Researcher: The target is HxsD, a His-Xaa-Ser system protein from Kosakonia, possibly just one domain of it. The binder is a 92-residue minibinder.

Target sequence: MNYINRISSNPWDYTLYQIIDGGFVLKVIFSEGVYKVDIERYFLFAADEIIKPLDAEYMKVLLESIRCDYARFQSQEITKESVSDWLCYCG

Starting binder: SEEELDEKVVEAVLEKIADKMEKITSKFVEDYKEKNLDDDILTKLDQEVVAKLIKKYADQFKKEGLSEKIMELLFKNFKKIIRKNILKFLNQ

Modelled complex:
């Protein structure tokens, strides 16, 4: 049974969810294109891949890495529907 | 420099449409004023205001000869102003 909790966030920046079995889902806001439209992307991380999930400076560096080198994290990207299914399951 | 001129053009456009951006933002915020604020609502508000500005101004800016670089700088600055206005109107 997989439950997901929102554990930290920053407006227009990110939301970090913790999976109760020990991993993370990170929603990152990207501003894309000429018009800088906000795009939500979700990334799955193992528990040992985010070592300081409540540290603002750590998260800032991680978010910069994700935004600047998206290709590196693309294999970890999951759909919004996958996250919604987890939230609904926790119901 | 070319960057300084680009910034002056962006500043001039921002000044010209600031009141309209504020009115557009206020209209969208009104629908959410009595709801609990969360990051999803804030993202939706930003998206809706930006979509309205695109619909209203993008073709006009292209007709006026604004480059893609200037357009990108404009919308980057629009988002800063929009986010400030969203927080302002939600706190009224």
């Amino acid at each position: 049974m997989n439950y997901i909790n929102r554990i930290s966030s920053n407006p227009w920046d990110y939301t970090l969810y913790q999976i109760i079995d020990g991993g993370f889902v990170l929603k990152v806001i990207f501003s894309e294109g000429v018009y800088k439209v906000d795009i939500e992307r979700y990334f799955l991380f193992a528990a040992d891949e985010i070592i300081k999930p409540l540290d603002a400076e750590y998260m800032k560096v991680l978010l910069e890495s994700i935004r600047c080198d998206y290709a590196r994290f693309q294999s970890q990207e999951i759909t919004k529907e996958s996250v919604s299914d987890w939230l609904c399951y926790c119901g | 420099s070319e960057e300084e001129l680009d910034e002056k053009v962006v500043e001039a456009v921002l000044e010209k449409i600031a009141d309209k951006m504020e009115k557009i933002t206020s209209k969208f915020v009104e629908d959410y004023k009595e709801k609990n604020l969360d990051d999803d609502i804030l993202t939706k508000l930003d998206q809706e205001v930006v979509a309205k500005l695109i619909k209203k101004y993008a073709d006009q800016f292209k007709k006026e000869g604004l480059s893609e670089k200037i357009m990108e700088l404009l919308f980057k600055n629009f988002k800063k102003i929009i986010r400030k206005n969203i927080l302002k109107f939600l706190n009224q």

Where is the site?

Modeller: It spans target strands bearing R6, S9, K27, S31, D38 and E40, and loops bearing P11, W12, V34, Y35 and K36. The binder's second and third helices face it. All structures and outcomes here come from computational predictions assessed at the interface, not from measurements.

Researcher: The first trial combines D46L, I54M and R83M. Binder D46 and R83 lie against target W12, and I54 against target Y35. D46 sits near the like-charged target D38, with which R83 forms a salt bridge. Which way would binding move?

Modeller: Sharply downward, most likely, with no reliable pose. Losing the salt bridge may contribute, but the three mutations cannot be separated.

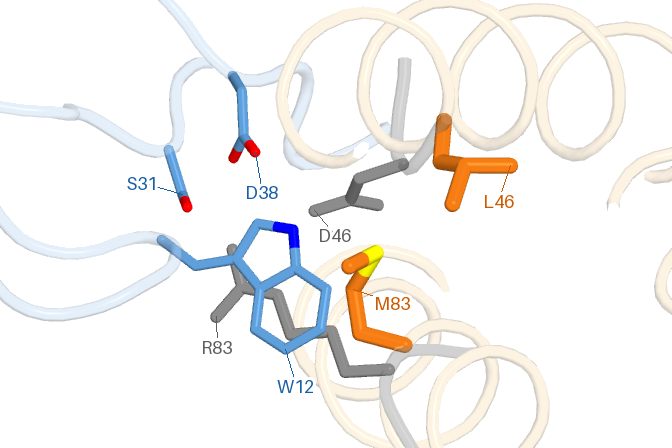
R83M and D46L overlaid on the earlier pose near target W12, S31 and D38, with old side chains gray, new ones orange and target residues blue. Here and below, any dashes link polar atoms that lie close in one sampled model; the text follows the consensus of the predictions, so the two can differ.

Researcher: Binder L42 rests on target P11 and W12, with a backbone hydrogen bond to W12. Would L42K bind less well than the running best?

Modeller: Yes, far less well, by prediction. No dependable placement emerges, so contacts cannot explain why.

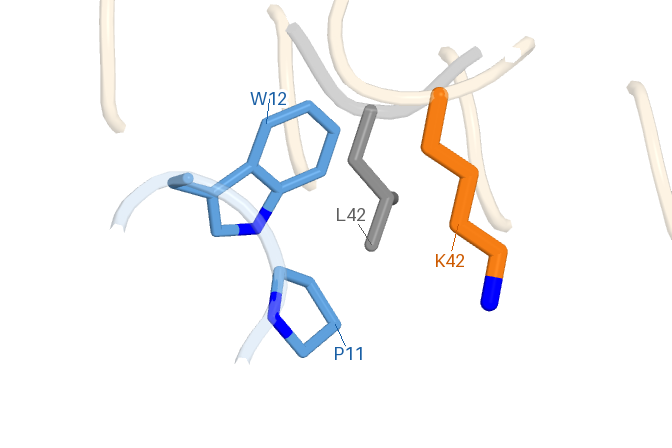
L42K beside target P11 and W12.

Researcher: Binder Q47 hydrogen-bonds to the backbone of target D38, and I86 touches target W12. Do Q47N and I86F disrupt association?

Modeller: Yes, severe disruption is predicted, leaving the pose uncertain. Asparagine may fall short, or phenylalanine may crowd the tryptophan.

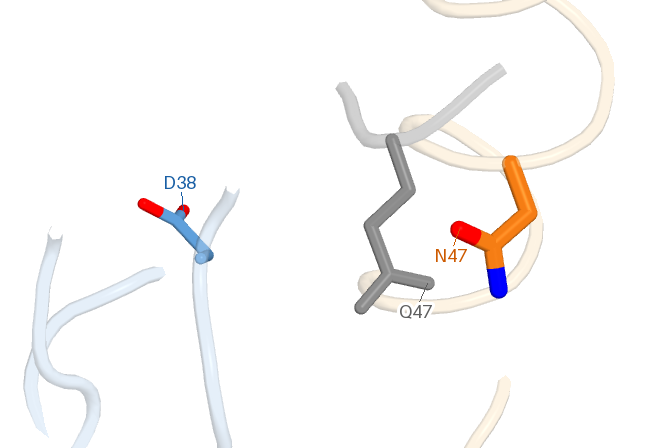
Q47N beside target D38.

Researcher: Suppose the running best acquires Q47R and F75I, changing that same glutamine and a ring lying against target Y35. Where does binding go?

Modeller: Steeply down, most likely, without a trustworthy pose. Losing aromatic packing could matter, as could arginine's bulk.

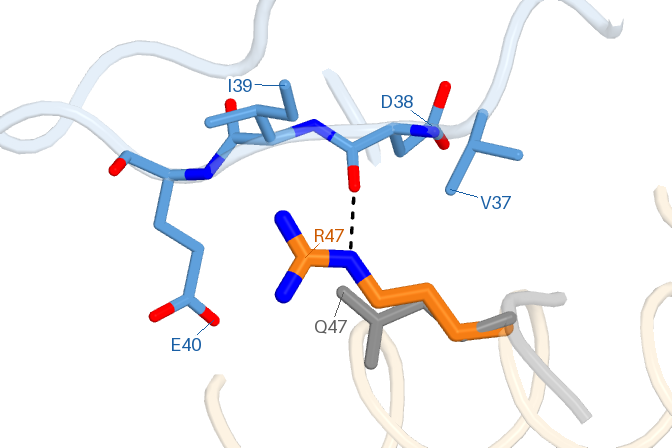
Q47R near target V37, D38 and E40.

Researcher: Binder D40 forms salt bridges with target R6 and K27, though it sits near the acidic target E40. Would D40F with Q47H bind less well?

Modeller: Yes, much less well in the model, with no settled pose. Phenylalanine cannot pair with those positive charges, but Q47H may share the blame.

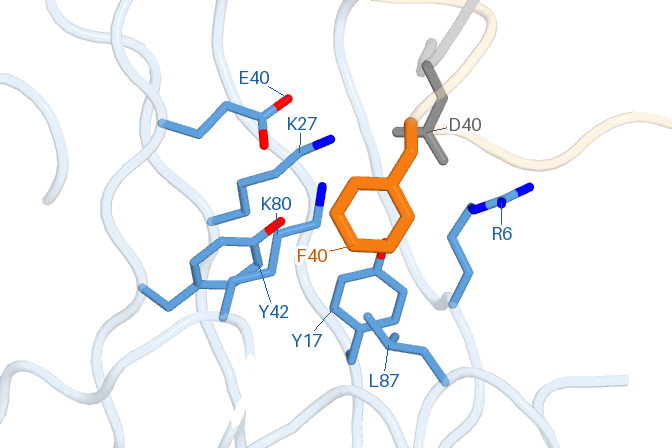
D40F near target R6, Y17, K27 and E40.

Researcher: What about D40E, at that same aspartate, with E68N, where the glutamate touches target V34? Is association disrupted?

Modeller: No, predicted association is essentially unaffected, and the running best stays. Binder N68 still meets V34, while the new glutamate only grazes target K27. Those salt bridges may therefore be dispensable here.

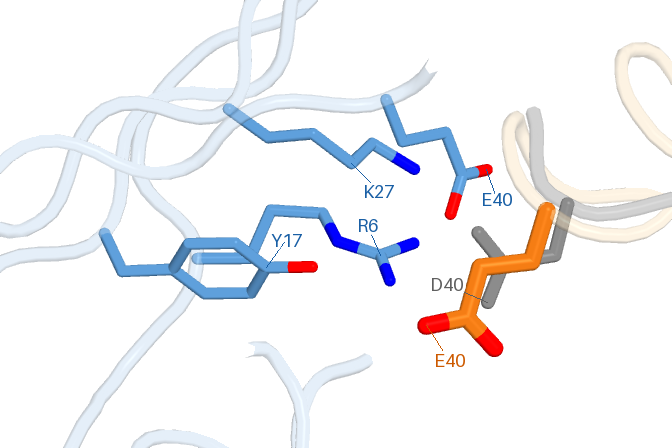
D40E near target R6, Y17, K27 and E40.

Researcher: Binder A58 sits against target Y35, and K62 hydrogen-bonds to it. How would binding shift with A58W and K62Y?

Modeller: Far downward, most likely, and the placement becomes unreliable. Two large rings may overcrowd the tyrosine.

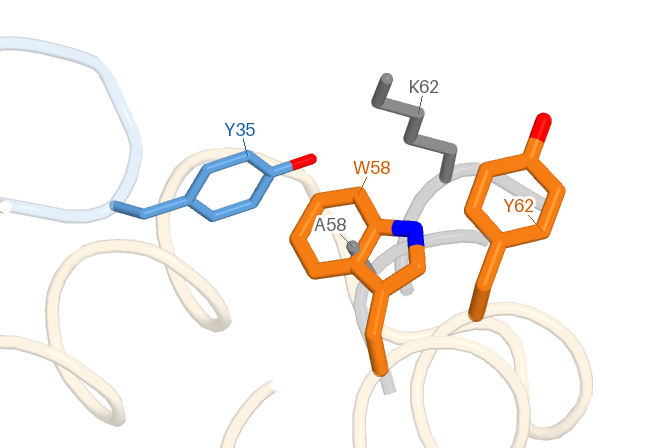
A58W and K62Y beside target Y35.

Researcher: Binder V50 only brushes target Y35. Would V50R bind less well?

Modeller: Yes, it is expected to bind far less well, with no convincing pose. A long, positive side chain may fit poorly near target K36.

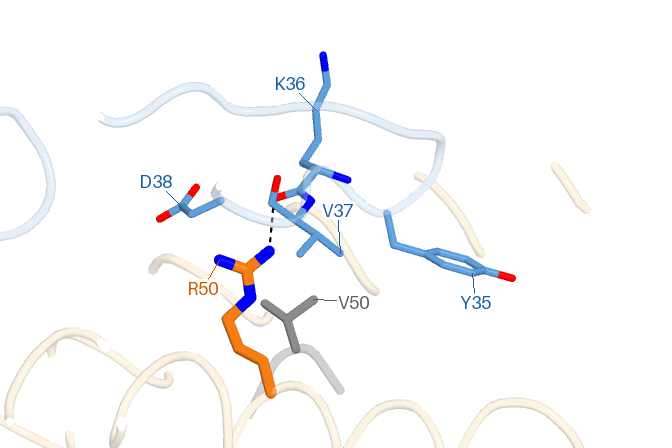
V50R near target Y35, K36, V37 and D38.

Researcher: Binder F28, in the first helix, and F78, in the third, make no lasting target contact. Do F28V and F78M disrupt association?

Modeller: No, predicted association is promoted, and this becomes the running best. Neither replacement contacts the target steadily, so the interface offers no explanation. The binder's own helices may pack differently.

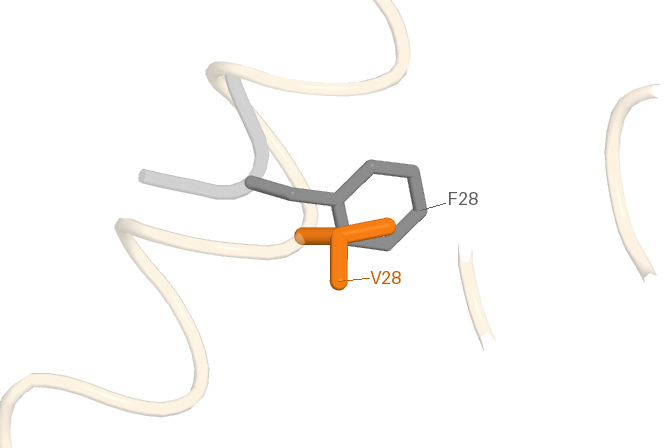
F28V, with no target residue close enough to draw.

Researcher: Binder D46 touches target W12 and sits near target D38. If the running best acquires D46S, which way does binding move?

Modeller: Upward, most likely, so D46S is carried forward. Serine still lies against W12 and hydrogen-bonds to both target residues. Replacing repulsion between two acids with a small hydrogen-bond donor plausibly explains the gain.

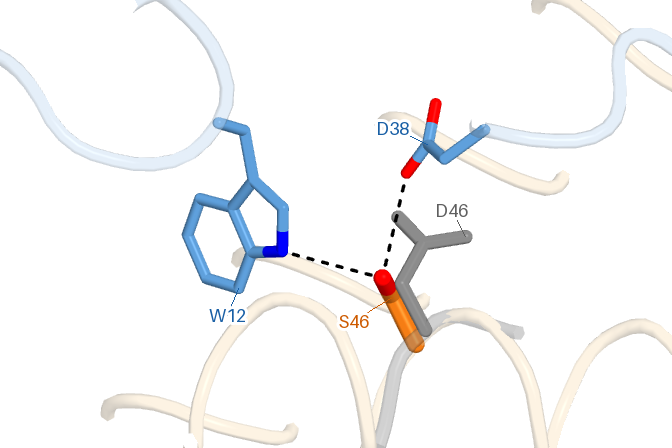
D46S beside target W12 and D38.

Researcher: Would A58G, removing the binder methyl that meets target Y35, bind less well?

Modeller: Yes, far less well in the prediction, with the pose in doubt. Glycine offers less packing surface and tends to loosen helices.

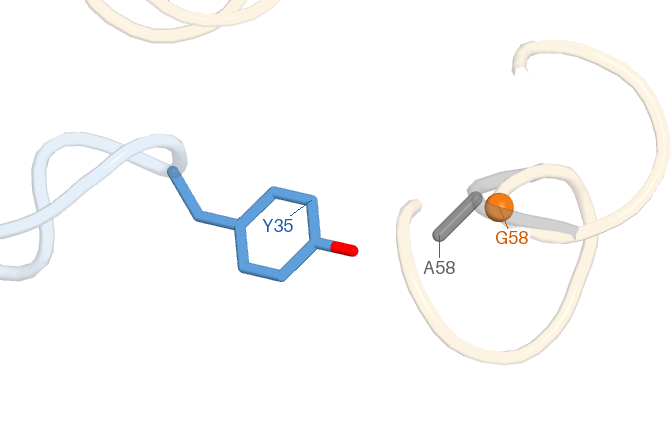
A58G overlaid on the earlier pose beside target Y35.

Researcher: Consider V50H, K79I and R83V. Binder V50 grazes target Y35. K79 hydrogen-bonds to target S31 and the K36 backbone, R83 touches target W12, and both form salt bridges with target D38. Is association disrupted?

Modeller: Yes, heavily, according to the model, which gives no reliable pose. Removing both positive partners of that aspartate is a plausible cause, though not an isolated one.

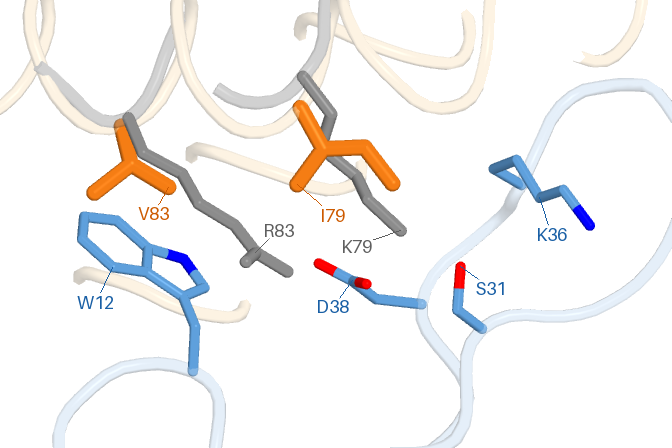
K79I and R83V overlaid on the earlier pose near target W12, S31, K36 and D38.

Researcher: Binder T43, A58 and E68 touch target E40, Y35 and V34, respectively. Where would T43K, A58M and E68F take binding?

Modeller: A long way down, most likely, with no firm placement. All three add bulk, so crowding is possible.

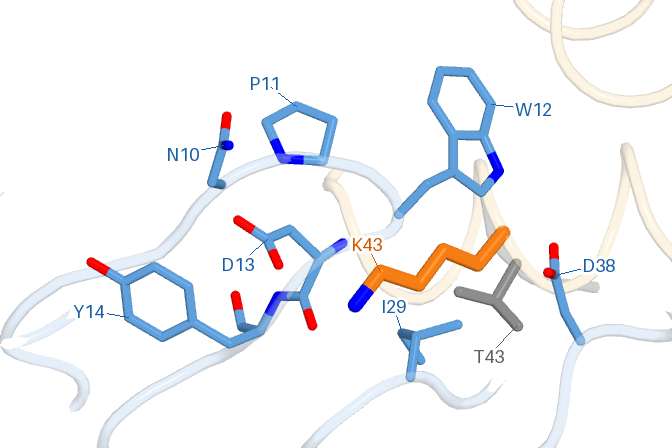
T43K overlaid on the earlier pose near target P11, W12, I29 and D38.

Researcher: Take L42F, K76R and R83P. Binder L42 rests on target P11 and W12, K76 skims target K36, and R83 meets target W12 and D38. Would this variant bind less well?

Modeller: Yes, predicted binding is much weaker and the pose unresolved. Proline may distort the third helix, although the other mutations could contribute.

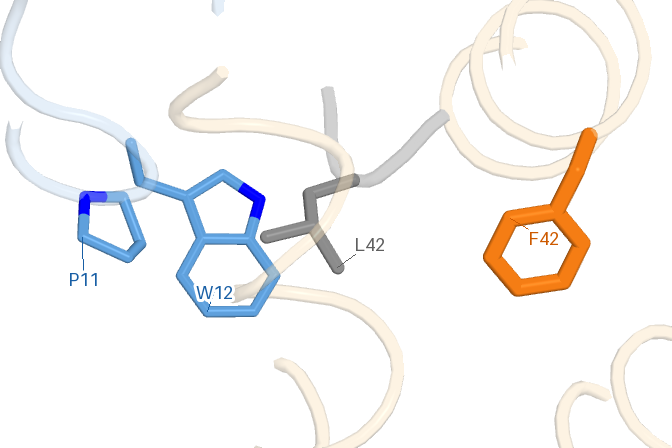
L42F overlaid on the earlier pose beside target P11 and W12.

Researcher: Now L42R, M71Y and E72L. Besides that same leucine, these replace binder M71, against target Y35, and E72, which touches target V34 and forms a salt bridge with target K36. Do they disrupt association?

Modeller: Yes, strong disruption is predicted, without a credible pose. The lost charge pair or extra bulk could be responsible.

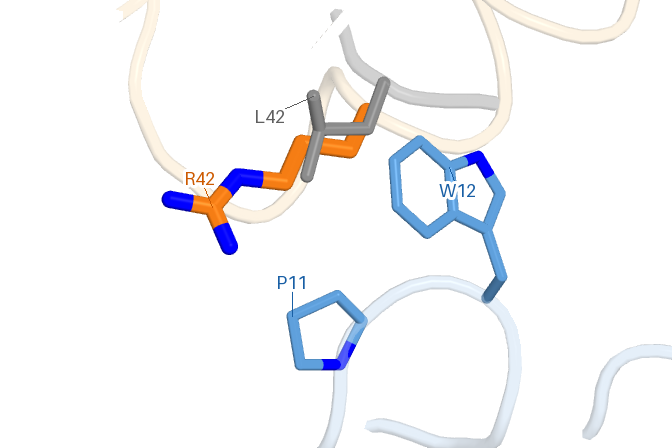
L42R beside target P11 and W12.

Researcher: Suppose the running best acquires L42K, K44E and V50H. Binder L42 lies on target P11 and W12, K44 has no stable target contact, and V50 brushes target Y35. Which way does binding move?

Modeller: Upward, most likely, making this the running best. Binder K42 retains the packing, presumably through its hydrocarbon stem, but loses the backbone hydrogen bond. H50 hydrogen-bonds to the backbone of target Y35, and E44 still has no steady contact.

Elsewhere, binder D38 gains a salt bridge with target R6, and binder D39 engages target S9. Binder D40 and T43 no longer sit against target E40, and S46 loses its hydrogen bond to target W12. No single mutation earns the credit. L42K alone fared badly in the starting design, so its effect seems to depend on context.

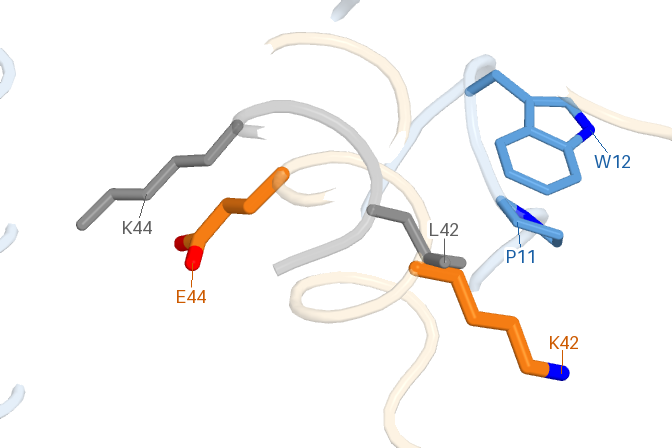
L42K and K44E, with target P11 and W12.

Researcher: Binder A58 rests against target Y35, and K76 skims target K36. Would A58G with K76L bind less well?

Modeller: Yes, less well, by prediction, so neither is kept. Binder G58 hardly reaches Y35, and L76 still only skims K36. Lost packing fits both trials with glycine at 58.

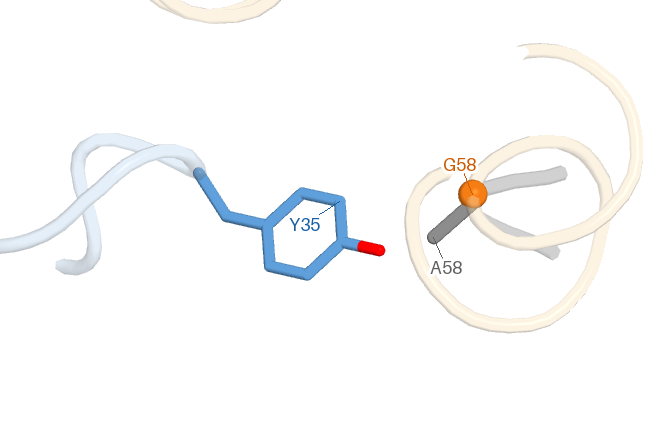
A58G beside target Y35.

Researcher: Which design is best overall?

Modeller: The one carrying F28V, L42K, K44E, D46S, V50H and F78M. It is predicted to bind far better than the start, with a confidently modelled interface.

Its sequence: SEEELDEKVVEAVLEKIADKMEKITSKVVEDYKEKNLDDDIKTELSQEVHAKLIKKYADQFKKEGLSEKIMELLFKNMKKIIRKNILKFLNQ

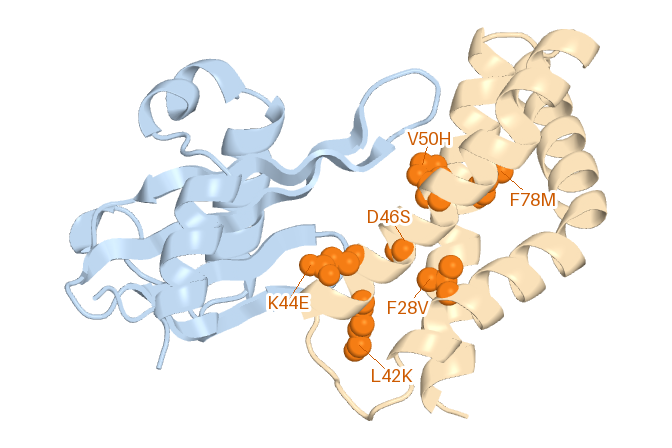
The final complex, with the target pale blue, the binder pale orange and side chains that differ from the start as orange spheres.

Researcher: What does this target want from a binder?

Modeller: The predictions favor enclosing two aromatic loop residues. Target W12 is covered by binder K42, T43, S46, R83, I86 and L87. Target Y35 meets the hydrophobic binder residues I54, A58, M71 and F75, with hydrogen bonds from H50 and K62.

Around these, the favored design matches charges: binder D38 and D40 face target R6, with D40 also reaching K27; binder E72 pairs with target K36; and binder K79 pairs with target D38.

Single mutations give the clearest guidance: prefer a small, neutral hydrogen-bond donor to an acid at binder position 46, keep alanine rather than glycine at 58, and avoid arginine at 50. More tentatively, since these changes came in groups, the predictions disfavor extra bulk around target Y35, replacing binder Q47, and removing the positive charges at binder positions 79 and 83.